Interviewer: The target is an acyl-CoA thioesterase from Pseudomonadota.

Target sequence: MHHLLNGVVHPWLCDMMGHFTTRHYMAMFDDASYQLMAEAVGWDRNDPQWQGRGWADVRHEIEYVGELRAGDLLTVSGGIKTIGNSSLTISFVMTNKLTGQLAATMTSKSVYFDLDARRATPITELMRERMQGYLID

Starting nanobody, numbered sequentially along the chain: QVQLAESGGGLVQPGGSLRLSCSASGGKFSPEYMGWYRQAPGKQRELVASIVSTSDDITNYADSVKGRFTISRDNVEKRVYLEMNNLKPEDTAVYYCNAYLDGKNYWGQGTQVTVSS

Structure prediction before any mutation:
């Protein structure tokens, strides 16, 4: 896995009991997924190589394991589990940075998409080569 | 179904050393996250050490064990270890491995560590 994100559990991200709320777990995972795509394949909407291409999120499976509270620090790490013909399965782990306790996990599935044809399109061999450095067991 | 198994517990004198090991039945054991927890009688279960499997491994330790305990992984033997050195009576507990693997969170049955003269 690769380190993707450091976060701060600010009081305004918490409920009235001081617990980090589920919407903000997902926000941190979403930010981490963008970081992963930028690092793994150089995904950048301004790069001409990606013109007419996109990624569609198909599935997110999140497990909330441990609490985070106001003032905690968190990390998110991630890696690619599977590279399909047109899809990626990605795993994320969120931990309390200071204690190392597991806070939450996410498994995501995304599909590489031809925006002009409006259908799934094969992941290229160049993309697969770049993604190898982000594959995990 | 995957089951975690701890080994390496036992009785040791103060100042002694033990090496705990965690492995899985029924498949590959390459956890994305692993934690060693312990629970002494009458106390809450506490995280002792954790590892996130990155290129440099991200490790964390409880303050009470820093400098004495080392968590590590062996990709060849498919095991995760806890090296416990300079053991003290207050380290006496049941030690559990916890692993996140293939979208699921698993716990072992525990292994007893007793530090006594």
């Amino acid at each position: 896995m690769h380190h993707l994100l450091n976060g701060v559990v600010h009081p305004w991200l918490c409920d009235m009991m001081g617990h980090f709320t589920t919407r903000h777990y997902m926000a941190m995972f979403d930010d981490a997924s963008y970081q992963l795509m930028a690092e793994a394949v150089g995904w950048d909407r301004n790069d001409p190589q990606w013109q007419g291409r996109g990624w569609a999120d198909v599935r997110h499976e999140i497990e909330y394991v441990g609490e985070l509270r106001a003032g905690d620090l968190l990390t998110v790490s991630g890696g690619i589990k599977t590279i399909g013909n047109s899809s990626l399965t990605i795993s994320f782990v969120m931990t309390n940075k200071l204690t190392g306790q597991l806070a939450a996990t996410m498994t995501s599935k995304s599909v590489y998409f031809d925006l002009d044809a409006r259908r799934a399109t094969p992941i290229t061999e160049l993309m697969r080569e770049r993604m190898q450095g982000y594959l995990i067991d | 179904q995957v089951q975690l198994a701890e080994s390496g517990g036992g009785l040791v004198q103060p100042g002694g050393s033990l090496r705990l090991s965690c492995s899985a039945s029924g498949g590959k054991f390459s956890p994305e996250y692993m934690g060693w927890y312990r629970q002494a009688p009458g106390k809450q279960r506490e995280l002792v050490a954790s590892i996130v499997s990155t290129s440099d491994d991200i490790t964390n330790y409880a303050d009470s064990v820093k400098g004495r305990f080392t968590i590590s992984r062996d990709n060849v033997e498919k095991r995760v270890y806890l090296e416990m050195n300079n053991l003290k009576p207050e380290d006496t507990a049941v030690y559990y491995c916890n692993a996140y693997l293939d979208g699921k969170n698993y716990w072992g049955q525990g292994t007893q560590v007793t530090v006594s003269s």

Designer: Every structure and binding verdict here comes from a computed prediction of the interface, not a measurement.

Interviewer: What does p.Thr54Phe, in the binder's CDR2 loop, do?

Designer: Predicted affinity decreases sharply. Thr54 rests against the target's Met1 and His2, and with phenylalanine the binder cannot be placed reliably. The ring may be too large for that spot. The starting design remains the incumbent, the best so far, on which the next replacement is made.

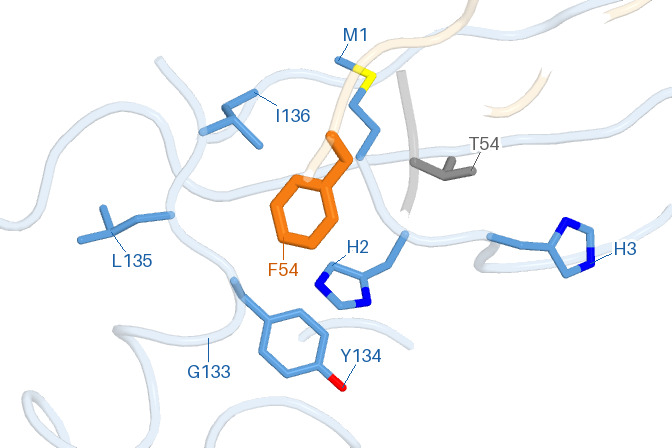
Close-up of p.Thr54Phe, with the old side chain gray, the new one orange and target residues, including Met1, His2 and His3, blue. These views use one predicted model apiece and draw its polar contacts as dashes; the text counts only contacts that most of the models share.

Interviewer: And next door, p.Ser53His?

Designer: It is expected to hurt. Either residue makes a backbone-to-backbone hydrogen bond with target Met1, and binder Tyr100 even gains a hydrogen bond to target Ser91. The contacts don't explain the loss.

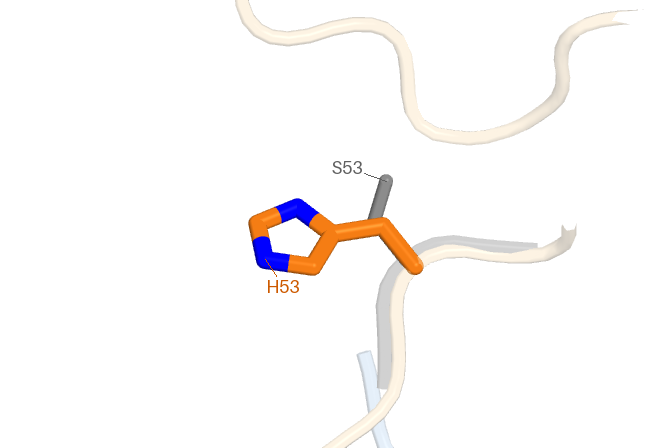
Close-up of p.Ser53His, with no target residue near enough to draw.

Interviewer: What about p.Ser50Gln, also in CDR2?

Designer: It is predicted to destabilize the complex severely. Ser50 lies against target Gly100 and hydrogen-bonds to its backbone, whereas the glutamine design has no dependable binding arrangement. So close an approach probably leaves room only for a short side chain.

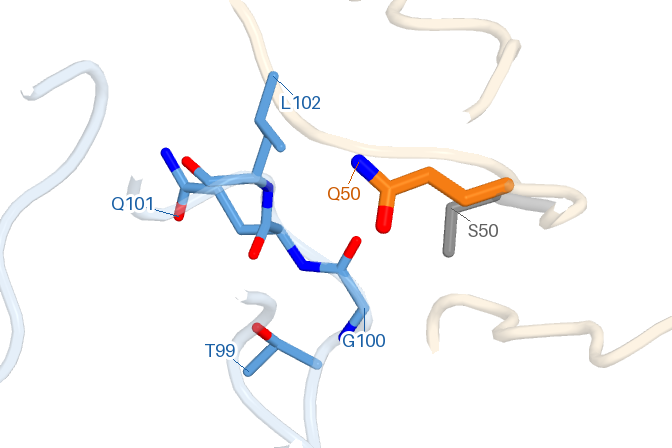
The p.Ser50Gln variant laid onto the earlier design's pose, with target Thr99, Gly100, Gln101 and Leu102.

Interviewer: How does p.Leu101Phe fare in CDR3?

Designer: The modelled interaction gets stronger, and this design becomes the incumbent. Neither residue keeps a steady hold on the target. Elsewhere, binder Lys78 gains a salt bridge with target Asp137, and binder Tyr100 a hydrogen bond to target Thr107. The benefit may be indirect, through the way the loop sits.

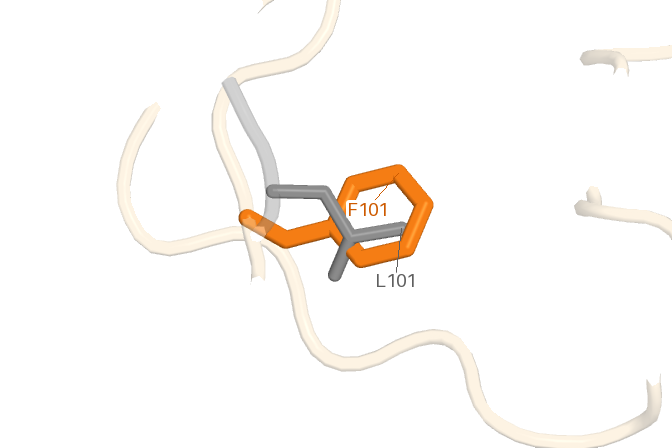
Close-up of p.Leu101Phe, with no target residue within drawing range.

Interviewer: Further along that loop, what happens with p.Asn105Leu?

Designer: Predicted affinity increases. Asparagine only grazes the target's Glu63, Val65 and Leu102, while leucine settles against Val65 and Leu102. A nonpolar side chain plausibly suits that hydrophobic pair better than an amide does. Leu105 joins Phe101 in the incumbent.

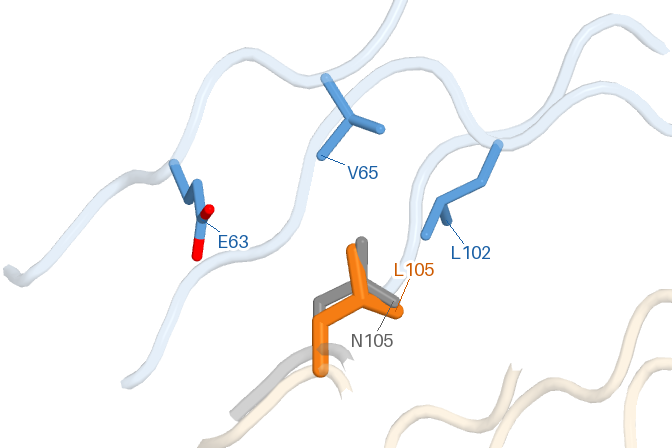
The p.Asn105Leu replacement beside target Glu63, Val65 and Leu102.

Interviewer: And p.Gly103Ser, between those two positions?

Designer: Predicted affinity is essentially unchanged. Glycine hardly reaches target Thr107, and serine hydrogen-bonds to both that residue and target Lys81. The new bonds may only repay the cost of taking polar groups out of water. The incumbent keeps glycine.

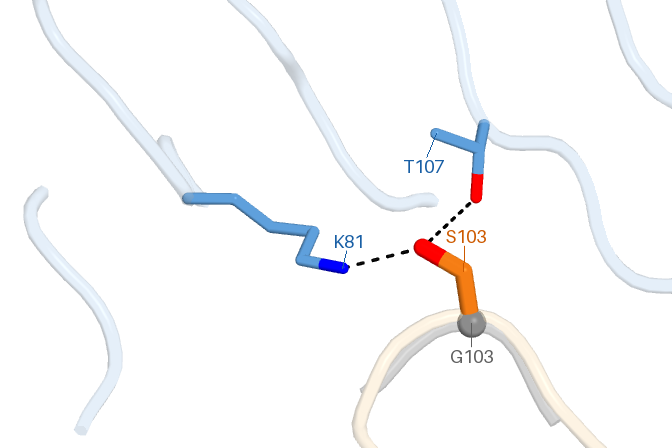
The p.Gly103Ser replacement with target Lys81 and Thr107.

Interviewer: Turning to CDR1, what does p.Glu32Leu do?

Designer: It is expected to reduce affinity greatly. In the incumbent, Glu32 lies against the target's Met1 and Ile136 and hydrogen-bonds to its Ser91. Leucine preserves the packing but cannot make that bond, which suggests that the carboxylate matters. Glutamate stays.

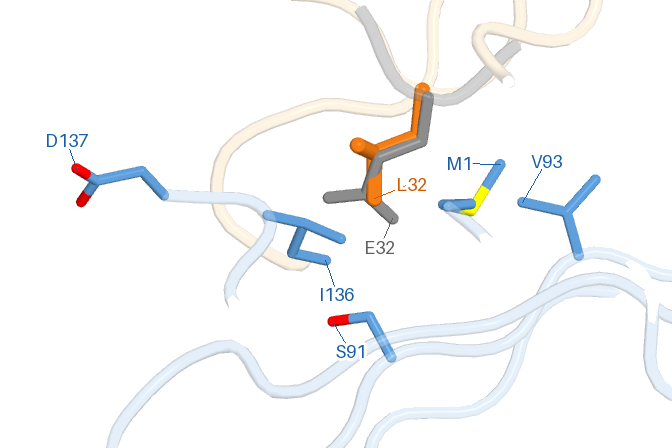
Close-up of p.Glu32Leu among target residues including Met1, Ser91 and Ile136.

Interviewer: What about p.Ser30Lys in the same loop?

Designer: The modelled interaction stays about the same, so lysine is not adopted. Serine sits against target Asp137, while lysine merely brushes target Ile136. Although an acidic residue is nearby, the added positive charge forms no salt bridge in the model.

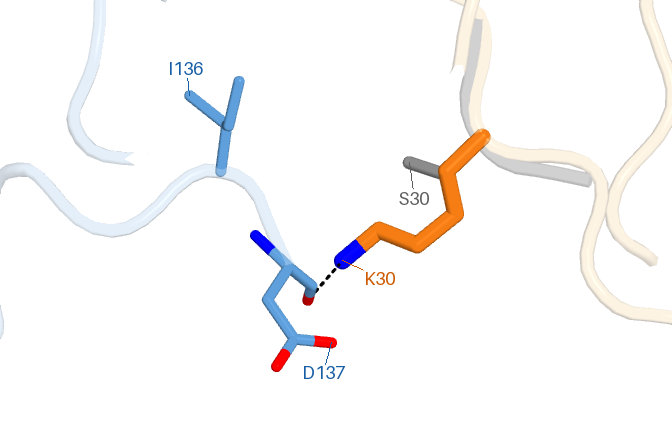
The p.Ser30Lys replacement near target Ile136 and Asp137.

Interviewer: Back in CDR2, how does p.Val52Gln turn out?

Designer: The modelled interaction gets much weaker. Valine lightly touches target Ser77 and Thr95, and glutamine adds only a glancing contact with target Val93.

Other contacts shift too. Binder Tyr100 gains contacts with target Ser91 and Met106, and binder Gly103 with target Thr107. However, binder Glu32 and Tyr37 lose their respective hydrogen bonds to target Ser91 and Gln101, and binder Ser50 no longer nestles against target Gly100. The longer, polar side chain may disturb how the whole binder sits.

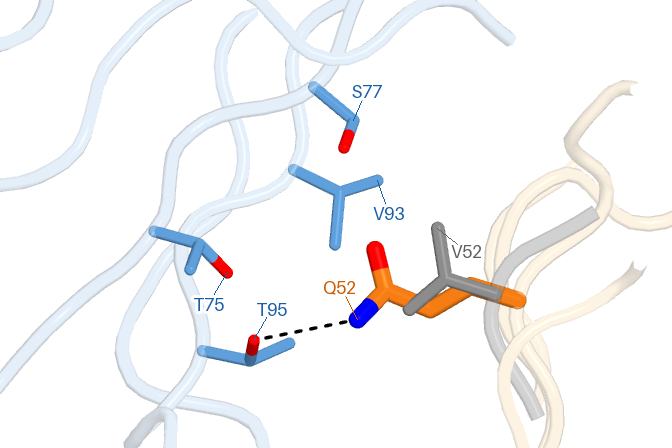
Close-up of p.Val52Gln with target Thr75, Ser77, Val93 and Thr95.

Interviewer: What is the prediction for p.Tyr100Met in CDR3?

Designer: It is expected to hurt badly. Methionine still covers Val93 and Thr105 on the target's strands, but tyrosine's hydrogen bond to target Thr107 is gone. Binder Tyr37 also loses its bond to target Gln101, while binder Leu105 gains contact with target Glu63. The lost bonds need not be the cause, since a flat, rigid ring may simply fit this surface better than a flexible chain.

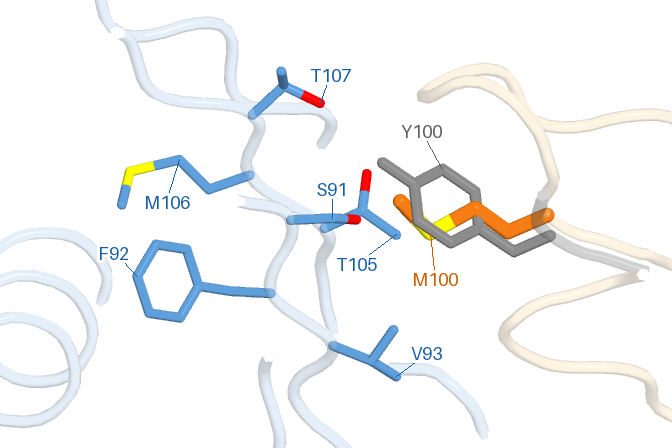
The p.Tyr100Met replacement with target residues including Val93, Thr105 and Thr107.

Interviewer: And p.Tyr33Trp in CDR1?

Designer: It is predicted to stabilize the complex, and Trp33 enters the incumbent. Both residues hydrogen-bond to the backbone of target Gly100 and lean on target Leu102. Tyrosine's packing against target Val93 and Thr95 disappears, as do the hydrogen bonds from binder Tyr37 to target Gln101 and from binder Tyr100 to target Thr107. Those bonds therefore look dispensable. The larger ring may fit Leu102 well, but the contacts alone don't account for the gain.

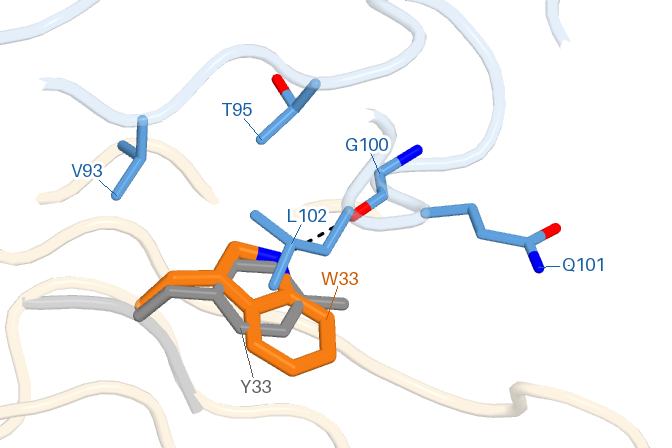
Close-up of p.Tyr33Trp with target Val93, Thr95, Gly100, Gln101 and Leu102.

Interviewer: Returning to CDR3, what does p.Leu105Phe do?

Designer: Predicted affinity decreases, so leucine stays. Phenylalanine retains the contacts with target Val65 and Leu102 and also presses against target Glu63. Touching more does not guarantee a better fit, and the ring may be the wrong shape for this patch.

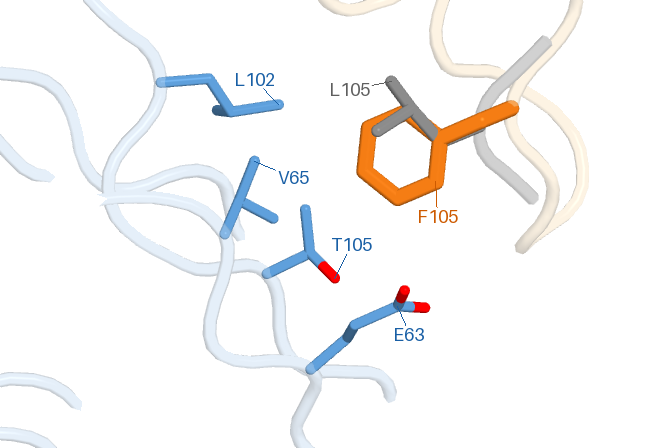
The p.Leu105Phe replacement beside target Glu63, Val65, Leu102 and Thr105.

Interviewer: How about p.Glu32Asp in CDR1?

Designer: It is expected to reduce affinity. Aspartate keeps the hydrogen bond to target Ser91 and the contact with target Met1, but loses the packing against target Ile136. Taken with the leucine design, this suggests that the position needs both glutamate's polar tip and its length.

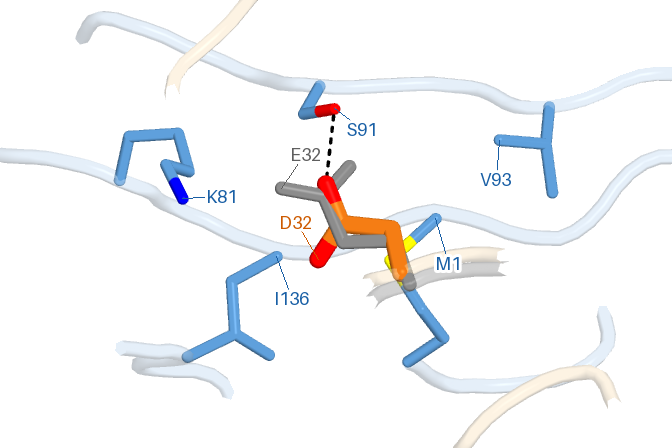
Close-up of p.Glu32Asp with target Met1, Lys81, Ser91, Val93 and Ile136.

Interviewer: What happens with p.Leu105Tyr in CDR3?

Designer: Predicted affinity decreases steeply. Tyrosine meets the same target residues as leucine, Val65 and Leu102, so the contacts offer no clear cause. With both aromatic replacements behind leucine, the site seems to prefer a smaller aliphatic group, and tyrosine's hydroxyl may be an extra burden.

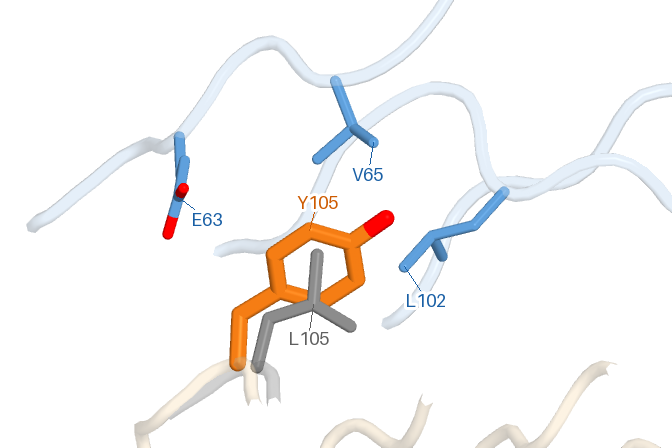
The p.Leu105Tyr replacement near target Glu63, Val65 and Leu102.

Interviewer: And p.Ser53Phe in CDR2?

Designer: It is expected to make little difference, and serine is retained. The main-chain hydrogen bond to target Met1 persists, as it requires no side-chain atoms. Because phenylalanine is tolerated, bulk alone is unlikely to explain the earlier histidine result.

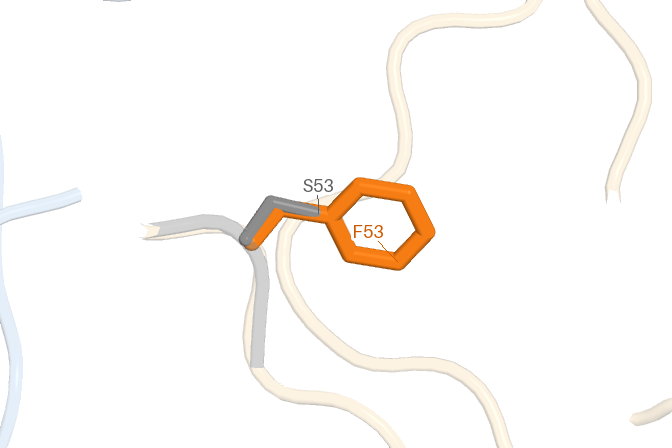
Close-up of p.Ser53Phe, with no target residue close enough to appear.

Interviewer: What about p.Ser55Thr, further along CDR2?

Designer: Predicted affinity holds roughly level, leaving the incumbent as it is. Serine skims target Met1, and threonine skims both Met1 and its neighbor His2. Such marginal contact probably gives the extra methyl group little to do.

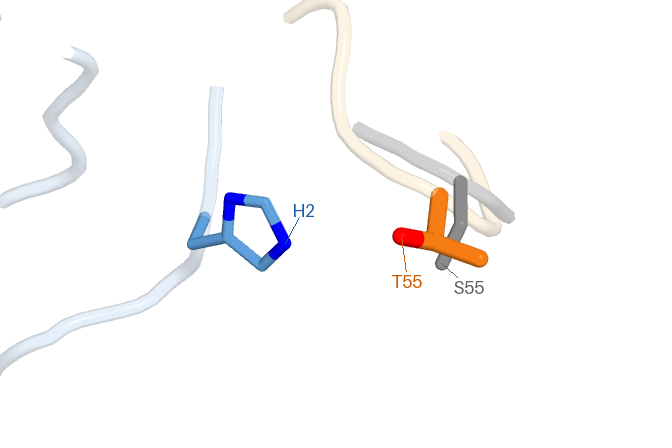
The p.Ser55Thr replacement beside target His2.

Interviewer: How does p.Thr54Ile fare in that loop?

Designer: It is predicted to destabilize the complex greatly. Both residues rest against target Met1 and His2, so no lost contact explains it. Isoleucine keeps threonine's branching but exchanges the hydroxyl for an ethyl group, so either added size or lost polarity could be responsible.

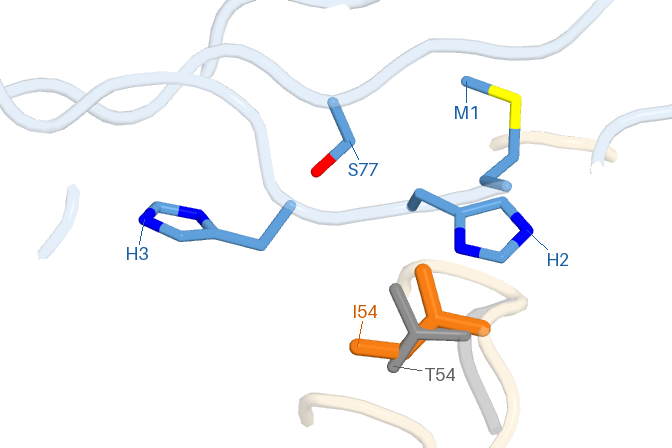
Close-up of p.Thr54Ile with target Met1, His2, His3 and Ser77.

Interviewer: And p.Thr54Asp at the same position?

Designer: The modelled interaction gets weaker. Aspartate stays against target Met1 and adds a hydrogen bond to the backbone of target His3, but gives up the packing with target His2. The setback is milder than with isoleucine or phenylalanine, consistent with a site that prefers a small, polar residue. Threonine stays.

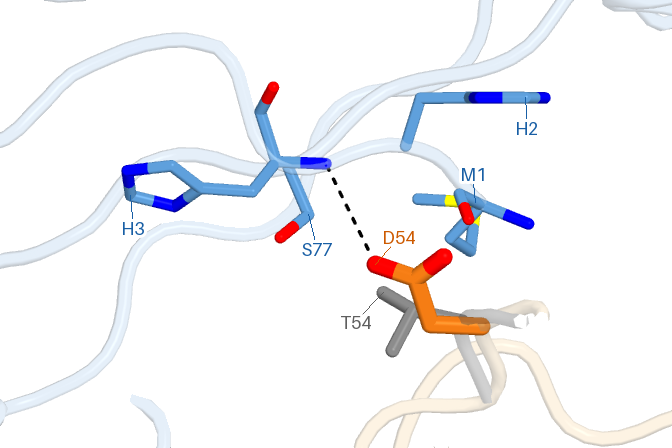
Close-up of p.Thr54Asp with target Met1, His2, His3 and Ser77.

Interviewer: Which design comes out best overall?

Designer: The one carrying p.Tyr33Trp, p.Leu101Phe and p.Asn105Leu. Its predicted affinity is far higher than that of the starting design, and its interface is modelled with confidence.

Final sequence: QVQLAESGGGLVQPGGSLRLSCSASGGKFSPEWMGWYRQAPGKQRELVASIVSTSDDITNYADSVKGRFTISRDNVEKRVYLEMNNLKPEDTAVYYCNAYFDGKLYWGQGTQVTVSS

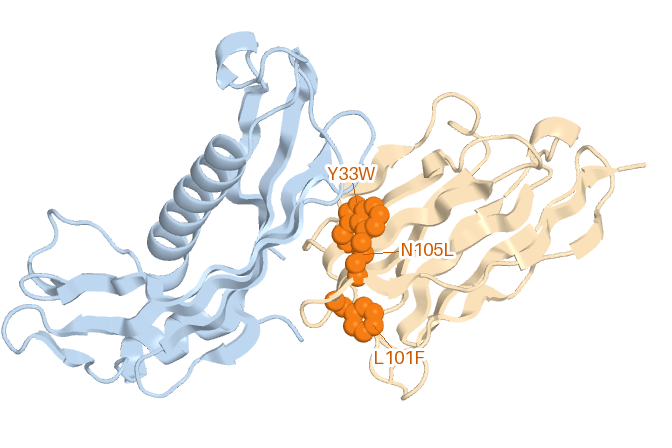
The whole final complex, with the target pale blue, the binder pale orange and the side chains of binder Trp33, Phe101 and Leu105 as orange spheres.

Interviewer: So what does this target want from a binder?

Designer: The predictions favor nonpolar side chains of particular shapes on its hydrophobic surface. Binder Trp33 and Leu105 share target Leu102, with Leu105 also covering target Val65, and binder Tyr100 lies across target Val93 and Thr105. Phenylalanine is favored at binder position 101, apparently for indirect reasons.

Along the target's loop from Lys97 to Gln101, the modelled grip relies on close packing and hydrogen bonds to the backbone. Binder Trp33 and the short Ser50 bond to target Gly100. From the binder's framework, Asn60 bonds to target Lys97 and Leu98, and Leu47 rests on target Gly100 and Gln101, though neither framework position is varied here.

Around target Met1, the predictions favor a long acidic residue, binder Glu32, which also reaches target Ser91 and Ile136. They favor the small, polar Thr54 there too, while binder position 53 contributes through its backbone.

In the binder, they argue against glutamine at 50 or 52, histidine at 53, larger hydrophobic residues or aspartate at 54, a shorter or nonpolar residue at 32, methionine in place of the ring at 100, and aromatic rings at 105. The replacements at 30, 55 and 103 bring no expected gain, even where they add hydrogen bonds.